The target is a Zooshikella protein containing a flagellar basal body rod N-terminal domain, and the binder is a 126-residue nanobody.

Target sequence, possibly one domain of the full protein: MSLLLETSTVSLLNKFLEGTLLEHKLIANNIANVDTQGYKAKTIKTNNNFTALINSLDNSHSSQSAINSIKQWVPEHNIQSDSTASKIELEKELAKLSKNVIHYQAILTAKSKLNNMLTLAIKEGKS

Starting nanobody: QVQLVESGGGLVQPGGSLRLSCAASGSIGRVLLSGWYRQAPGKQRELVAHIFILGVIVYADSVKGRFTISRDNAKNTVYLQMNSLKPEDTAVYYCNEVQAEILSGSGRRLRFYYSWGQGTQVTVSS

Modelled complex:
């Protein structure tokens, strides 16, 4: 795996971490306000578009244009309120929180494994 | 069934420090995460910090670098160390806890329990 590919992979993982962290905060605030009059649940808009962008990278060779598109994605600009639901369903939000926690930890683990592989490659070159 | 009791709030000058404690009694399942939320007058309740069962920590942007969350598992107590306090930090602070239980027989289904404390007032004023 080339050093350039590893650097691009780290940048993508950081962007996913950024989005997952914002999602965590939105879910937490939805839960905190389940009984708040007039509160509308907030989510990150177009998870499908974000997922589709990731899948296009999996199904084709990486390009600088696709990588730049993901790096330019700003999670805070894609927050939306759920105007179609009259009440927040606590059990659904708790399930989303659980999935979000698992996803966040998985991304952190992937970053740690990538860093260990890079460290090992440098160490083997010196020993 | 889980009862959460906050303590450590009070009046403090800007730049000062407080340490909040949240003692949990009773238990249904394993603690998945613990955290602190706050609600200023006329505002909605917002996340301050979460600490997960495996030690991952999440902070609100407004408190990162100033507040530290920690947990003492032996005492079932979560702490919030608040340094460099600002008037904007004035709020009622609530602790919360999410517990998860694996349902027997299914092996892969979880039941969640979500608990709030009664809150402790923090006032930052000169």
């Amino acid at each position: 795996m080339s050093l350039l590919l590893e650097t691009s992979t780290v940048s993508l993982l950081n962007k996913f971490l950024e989005g997952t962290l914002l999602e965590h905060k939105l879910i937490a605030n939805n839960i905190a306000n389940v009984d708040t009059q007039g509160y509308k649940a907030k989510t990150i808009k177009t998870n499908n578009n974000f997922t589709a962008l990731i899948n296009s990278l999996d199904n084709s060779h990486s390009s600088q244009s696709a990588i730049n598109s993901i790096k330019q994605w700003v999670p805070e600009h894609n927050i939306q309120s759920d105007s179609t639901a009259s009440k927040i369903e606590l059990e659904k939000e708790l399930a989303k929180l659980s999935k979000n926690v698992i996803h966040y930890q998985a991304i952190l683990t992937a970053k740690s494994k990538l860093n260990n592989m890079l460290t090992l490659a440098i160490k083997e070159g010196k020993s | 069934q889980v009862q959460l009791v906050e303590s450590g709030g009070g009046l403090v000058q800007p730049g000062g420090s407080l340490r909040l404690s949240c003692a949990a009694s009773g238990s249904i399942g394993r603690v998945l995460l613990s955290g602190w939320y706050r609600q200023a007058p006329g505002k909605q309740r917002e996340l301050v910090a979460h600490i997960f069962i495996l030690g991952v920590i999440v902070y609100a942007d407004s408190v990162k670098g100033r507040f530290t969350i920690s947990r003492d598992n032996a005492k079932n107590t979560v702490y919030l160390q608040m340094n460099s306090l600002k008037p904007e930090d004035t709020a009622v602070y609530y602790c919360n806890e999410v517990q998860a239980e694996i349902l027997s027989g299914s092996g892969r289904r979880l039941r969640f329990y979500y608990s709030w404390g009664q809150g402790t007032q923090v006032t930052v004023s000169s």

The site is mostly helical and spans two stretches of the target, L21 to Y39 and L90 to L108. The nanobody meets it with its framework and all three binding loops, CDR1 to CDR3. Numbering runs sequentially along each chain, not by an antibody scheme. Every structure and outcome here is a model's prediction rather than an experimental finding.

Each variant makes one or more swaps in the reference, meaning the best nanobody so far, and is compared with it.

Would L33D tighten or loosen the grip on the target?

Result: Loosen it greatly, the prediction says. In CDR1, binder L33 rests against target L97, leucine on leucine. With aspartate there, the nanobody cannot be placed reliably. A charge beside an oily side chain is a plausible cause, since burying it means stripping away its water.

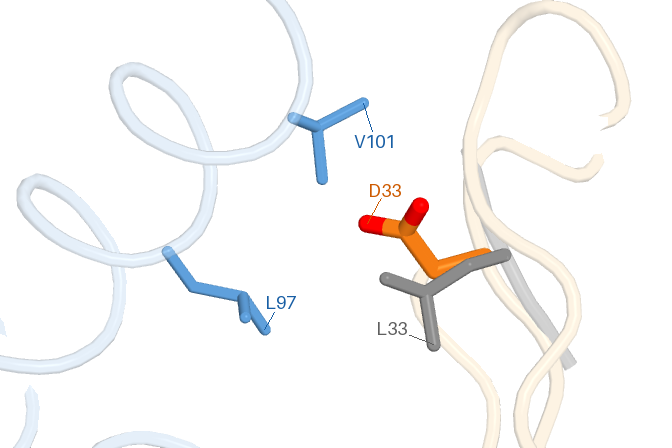
L33D overlaid on the earlier pose, with the old side chain gray, the new one orange, and target L97 and V101 blue. The close-ups each come from a single predicted structure, whose polar contacts are dashed; the description keeps to bonds found in a majority of the models.

Claim: the Y59F variant is a better binder than the reference. Agree or disagree?

Result: Agree, it is predicted to bind better and becomes the reference. This CDR2 residue makes a backbone hydrogen bond to target K25 both before and after the swap. Only the ring's hydroxyl is removed, and the contacts do not explain the gain.

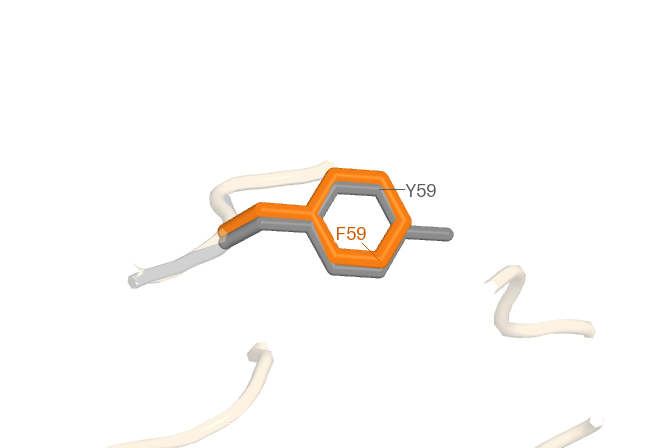
Y59F, with no target residue near enough to draw.

True or false: V58F would cost the binder some of its binding to the target.

Result: True, much of the predicted binding is lost. Binder V58, in CDR2, nestles among target L21, H24, K25 and Y104, touching both stretches of the site. Phenylalanine leaves no dependable binding arrangement. It is also hydrophobic, so the likely trouble is a ring too large for the space.

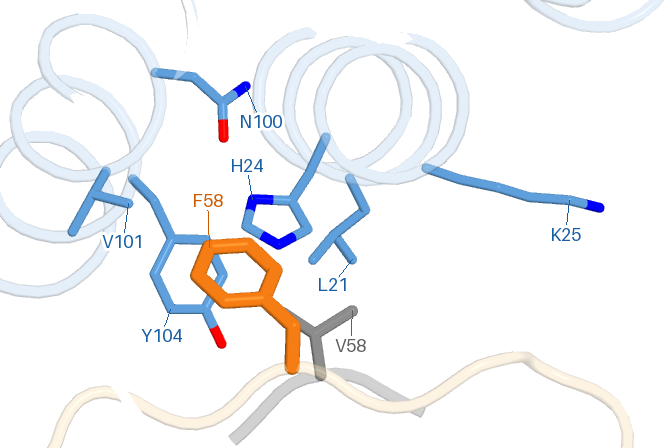
V58F among target L21, H24, K25, N100, V101 and Y104.

Is binding to the target lower or higher after I28G + I57T + G107S + F112Q?

Result: Higher in the prediction, and all four swaps enter the reference. Binder positions 28 (CDR1), 57 (CDR2) and 107 (CDR3) have no lasting contact with the target before or after. In CDR3, F112 lies against target L94, A95 and S98, whereas Q112 hydrogen-bonds to that serine. An amide suits a hydroxyl partner, but the swaps arrive together, so none can claim the gain alone.

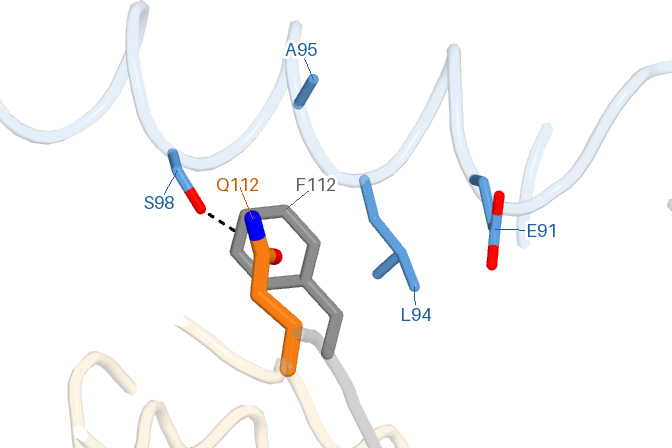
F112Q beside target E91, L94, A95 and S98.

Would you keep the L33Y variant or drop it?

Result: Drop it; modelled binding suffers badly. Tyrosine touches target L97 just as leucine does, so a lost partner is not the explanation. Its larger, rigid ring and polar tip may fit poorly where a compact aliphatic side chain sits comfortably.

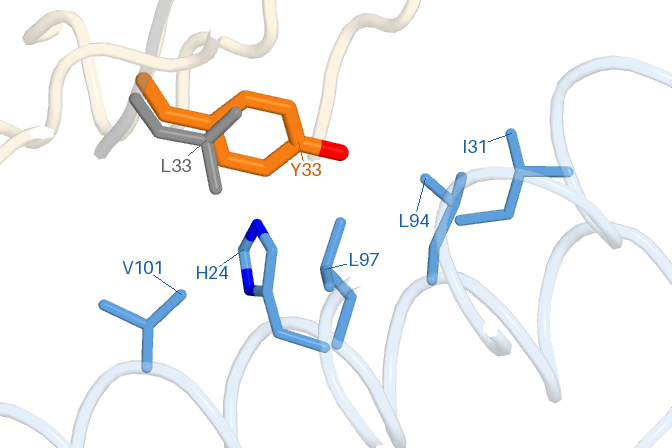
L33Y with target H24, I31, L94, L97 and V101.

True or false: L33Y + L54A + V56I + F59L strengthens binding to the target.

Result: False; computed binding gets far weaker. Binder Y33 still meets target L97, but the CDR2 contacts thin out. L54A gives up target Q105, V56I keeps target Y104 while losing Q105 and L108, and F59L trades the backbone hydrogen bond to target K25 for a glancing touch. Two unchanged binder residues also lose partners: F52 parts from target Q105, and V58 from target L21. Because L33Y is very damaging alone, the cost of the CDR2 swaps is unclear.

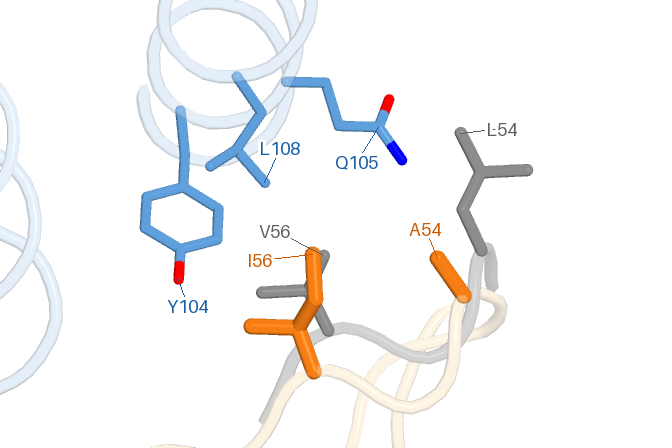
V56I and L54A near target Y104, Q105 and L108.

Would L33G + F52L + V58T + Y114N tighten or loosen the grip on the target?

Result: Loosen it, by a wide predicted margin. In the reference, binder L33 touches target L97, and F52 in CDR2 spans target H24, V101, Y104 and Q105. Binder V58 sits among target L21, H24, K25 and Y104, while Y114 in CDR3 covers target I31 and L94. Each becomes smaller or more polar, and no trustworthy pose emerges. Removing so much hydrophobic surface probably matters, though the blame cannot be divided.

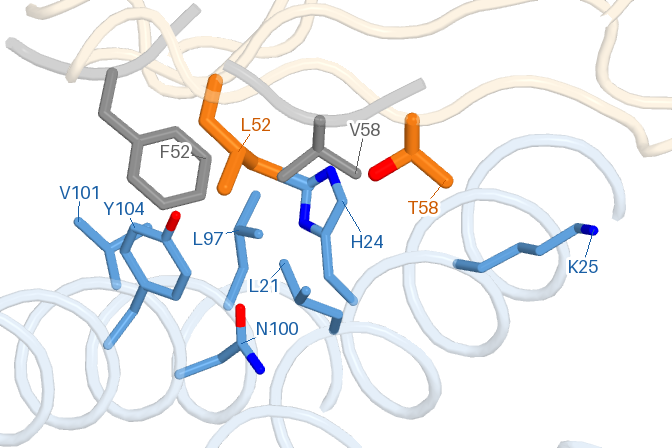
F52L and V58T with target L21, H24, K25, L97, N100, V101 and Y104.

Claim: the V58N + Q99E + L110Q + Y114D variant is a better binder than the reference. Agree or disagree?

Result: Disagree; it is expected to bind far worse. The nanobody docks differently, with position 58 leaving target L21, H24, K25 and Y104 to hydrogen-bond to the backbone of target A28 and lean on A32. Y114D loses the hold on target I31 and L94, both poor partners for a carboxylate. Binder positions 99 and 110, in CDR3, make no stable contact in either design.

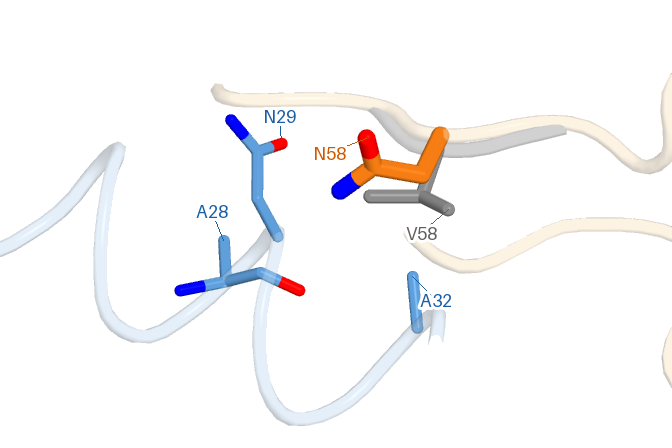
V58N near target A28, N29 and A32, with the earlier binder overlaid on the new pose.

True or false: V58N alone would cost the binder some of its binding to the target.

Result: True, predicted binding is lost. The pose again changes, and binder N58 again exchanges valine's partners for the backbone of target A28 and a contact with A32. The new hydrogen bond apparently does not repay the lost packing. Together with V58F, this suggests that the position needs to be both small and nonpolar. The loss is milder than in the previous variant, so the other three swaps there probably add harm between them.

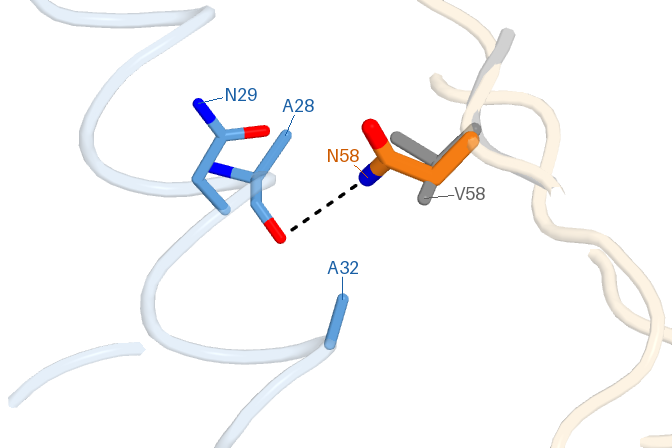
The single swap V58N beside target A28, N29 and A32, with the earlier binder overlaid on the new pose.

Is binding to the target lower or higher after L33P?

Result: Lower, as modelled. Proline does not maintain the contact with target L97, and the nanobody shifts. The effect reaches CDR2, where binder F52 loses target Q105, V56 loses target L108, and V58 loses target Y104. Proline has a short reach and restricts the backbone, and either trait could unsettle the neighbouring loop's fit.

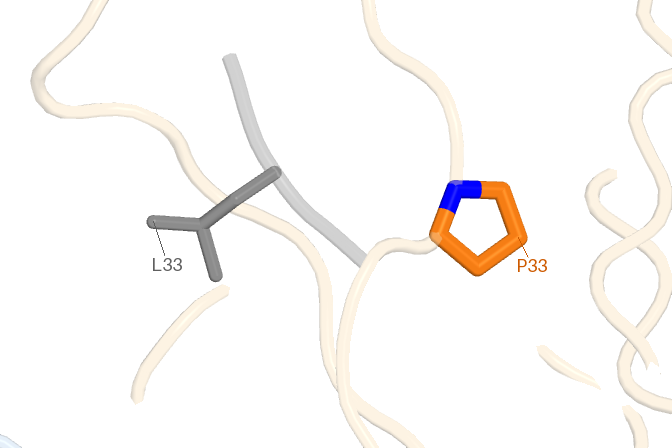
L33P with the earlier binder overlaid on the new pose and no target residue near enough to draw.

Would you keep the L33I variant or drop it?

Result: Either way; predicted binding hardly shifts, and the reference retains L33. Isoleucine holds on to target L97 and also reaches V101, with no clear benefit from the extra contact. It matches leucine in size and oily character, which seems to be what this position needs.

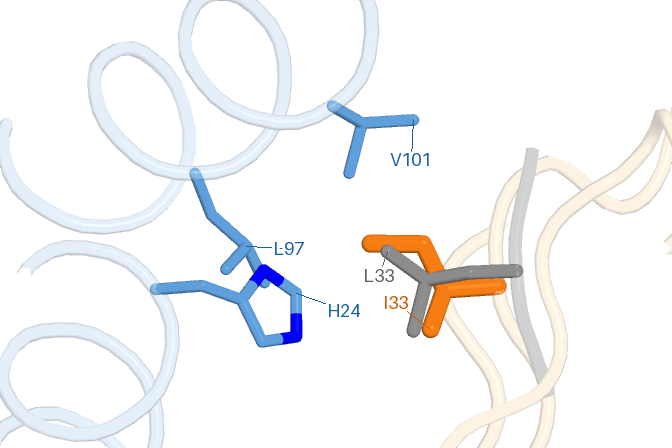
L33I beside target H24, L97 and V101.

True or false: L33R strengthens binding to the target.

Result: False; binding is predicted to get weaker. The nanobody adopts another pose, in which arginine has left target L97 and only grazes target I31. With aspartate also faring poorly, the hydrophobic patch appears unsuited to a charge of either sign.

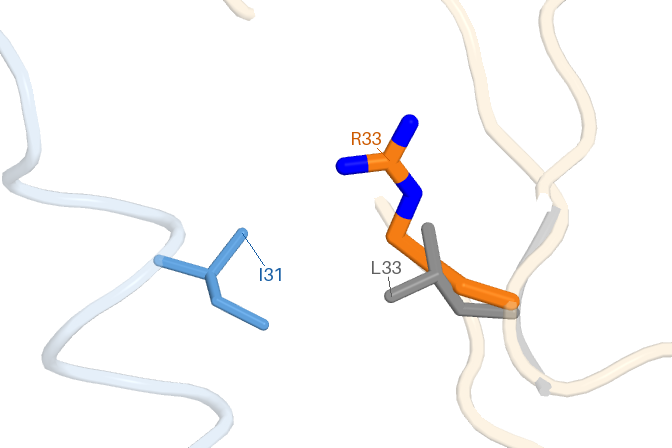
L33R near target I31, with the earlier binder overlaid on the new pose.

Would I53R + L54V + V56P + V58D tighten or loosen the grip on the target?

Result: Loosen it sharply, according to the prediction. All four swaps lie in CDR2. Binder I53 has no regular partner in the reference, but L54 touches target Q105, V56 touches target Y104, Q105 and L108, and V58 occupies its niche by target L21 and H24. The variant has no reliable placement, so its contacts are unknown. A charge at position 58 and a proline within the loop are reasonable suspects, though neither is tested alone.

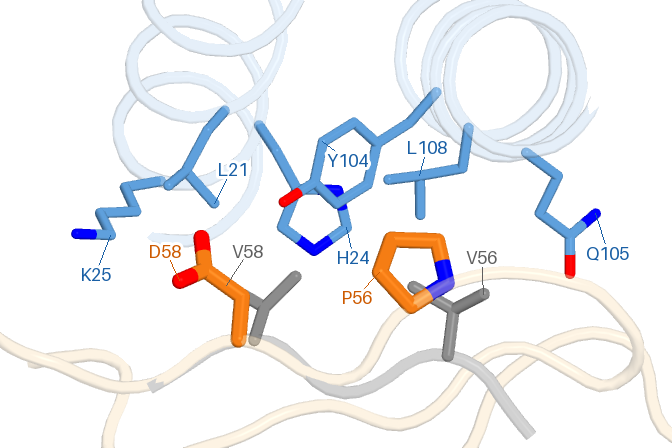
V58D and V56P overlaid on the earlier pose, with target L21, H24, K25, Y104, Q105 and L108.

Claim: the Y114L variant is a better binder than the reference. Agree or disagree?

Result: Agree, its computed binding is better, and it becomes the reference. Tyrosine at this CDR3 position lies against target I31 and L94, while leucine lies against target L90 and L94. A branched aliphatic side chain may nest between those two leucines more neatly than a flat ring. It also preserves the hydrophobic character missing from asparagine and aspartate in the earlier combinations.

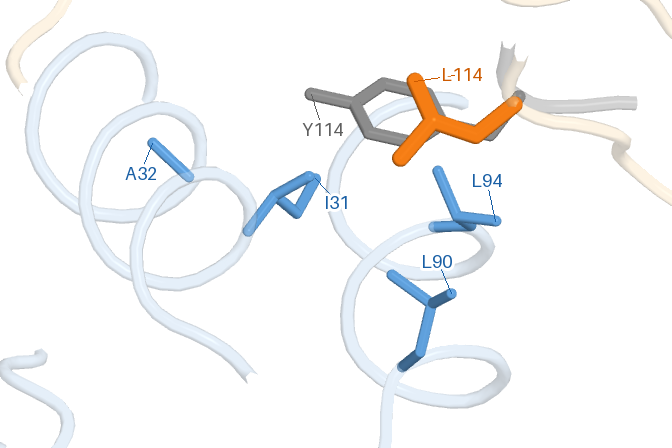
Y114L among target I31, A32, L90 and L94.

True or false: F59Y + L103D + Q112F + L114Y would cost the binder some of its binding to the target.

Result: True, modelled binding falls, and the reference stands. Three of the swaps restore starting residues. Binder Y59 keeps the backbone hydrogen bond to target K25. Q112F retains target L94 and packs against A95 and S98, but forfeits the hydrogen bond to that serine. L114Y adds target I31 to L90 and L94, and binder position 103, in CDR3, has no consistent contact either way. Touching more residues evidently does not guarantee a better design. The decline fits with undoing earlier gains, though L103D may contribute.

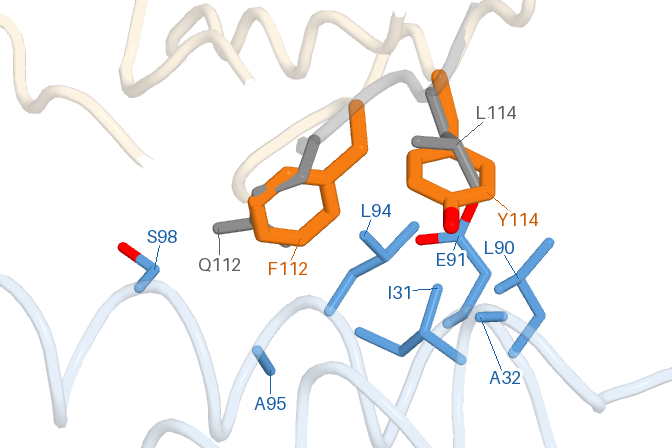
L114Y and Q112F with target I31, A32, L90, E91, L94, A95 and S98.

Which design comes out best overall?

It is the nanobody carrying I28G + I57T + Y59F + G107S + F112Q + Y114L. It is predicted to bind far better than the starting design, with moderate confidence in its modelled interface.

Final nanobody: QVQLVESGGGLVQPGGSLRLSCAASGSGGRVLLSGWYRQAPGKQRELVAHIFILGVTVFADSVKGRFTISRDNAKNTVYLQMNSLKPEDTAVYYCNEVQAEILSGSSRRLRQYLSWGQGTQVTVSS

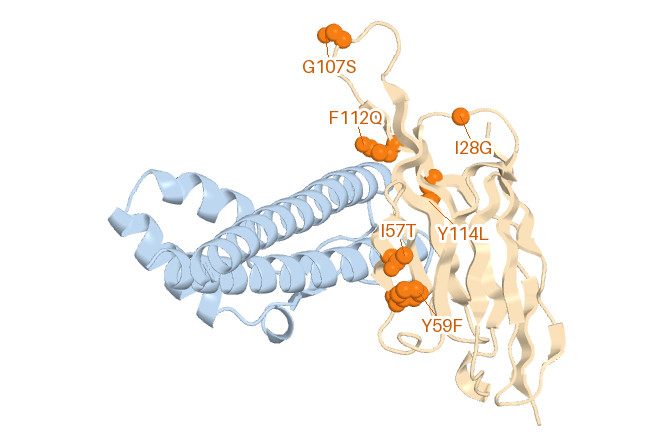
The final complex, with the target pale blue, the binder pale orange, and side chains that differ from the start as orange spheres.

What does this target want from a binder?

The predictions favor well-fitted hydrophobic side chains against its helices: leucine or isoleucine at binder position 33 for target L97, valine at 58 for target L21, H24 and K25, and leucine at 114 for target L90 and L94. Binder F52 and V56 cover the surface around target Y104, although neither is swapped alone. Phenylalanine is preferred to tyrosine at 59 for no evident reason. Glutamine at 112 offers target S98 a hydrogen bond, but its support comes only from combined swaps.

Other contacts in the final design go untested. Binder Y37, R45, L47 and W116 pack around target A28 and A32, with backbone hydrogen bonds from R45 to target N33 and from L47 to target N29. Binder Q44 meets target Y39, H50 hydrogen-bonds to target H24, and D61 forms a salt bridge with target K25. Binder L32 rests on target S98 and V101, and binder V98 on target L94.

The predictions argue against a charge, tyrosine or proline at binder position 33, against a bulky ring or polar side chain at 58, and against shrinking or polarizing several packing residues at once.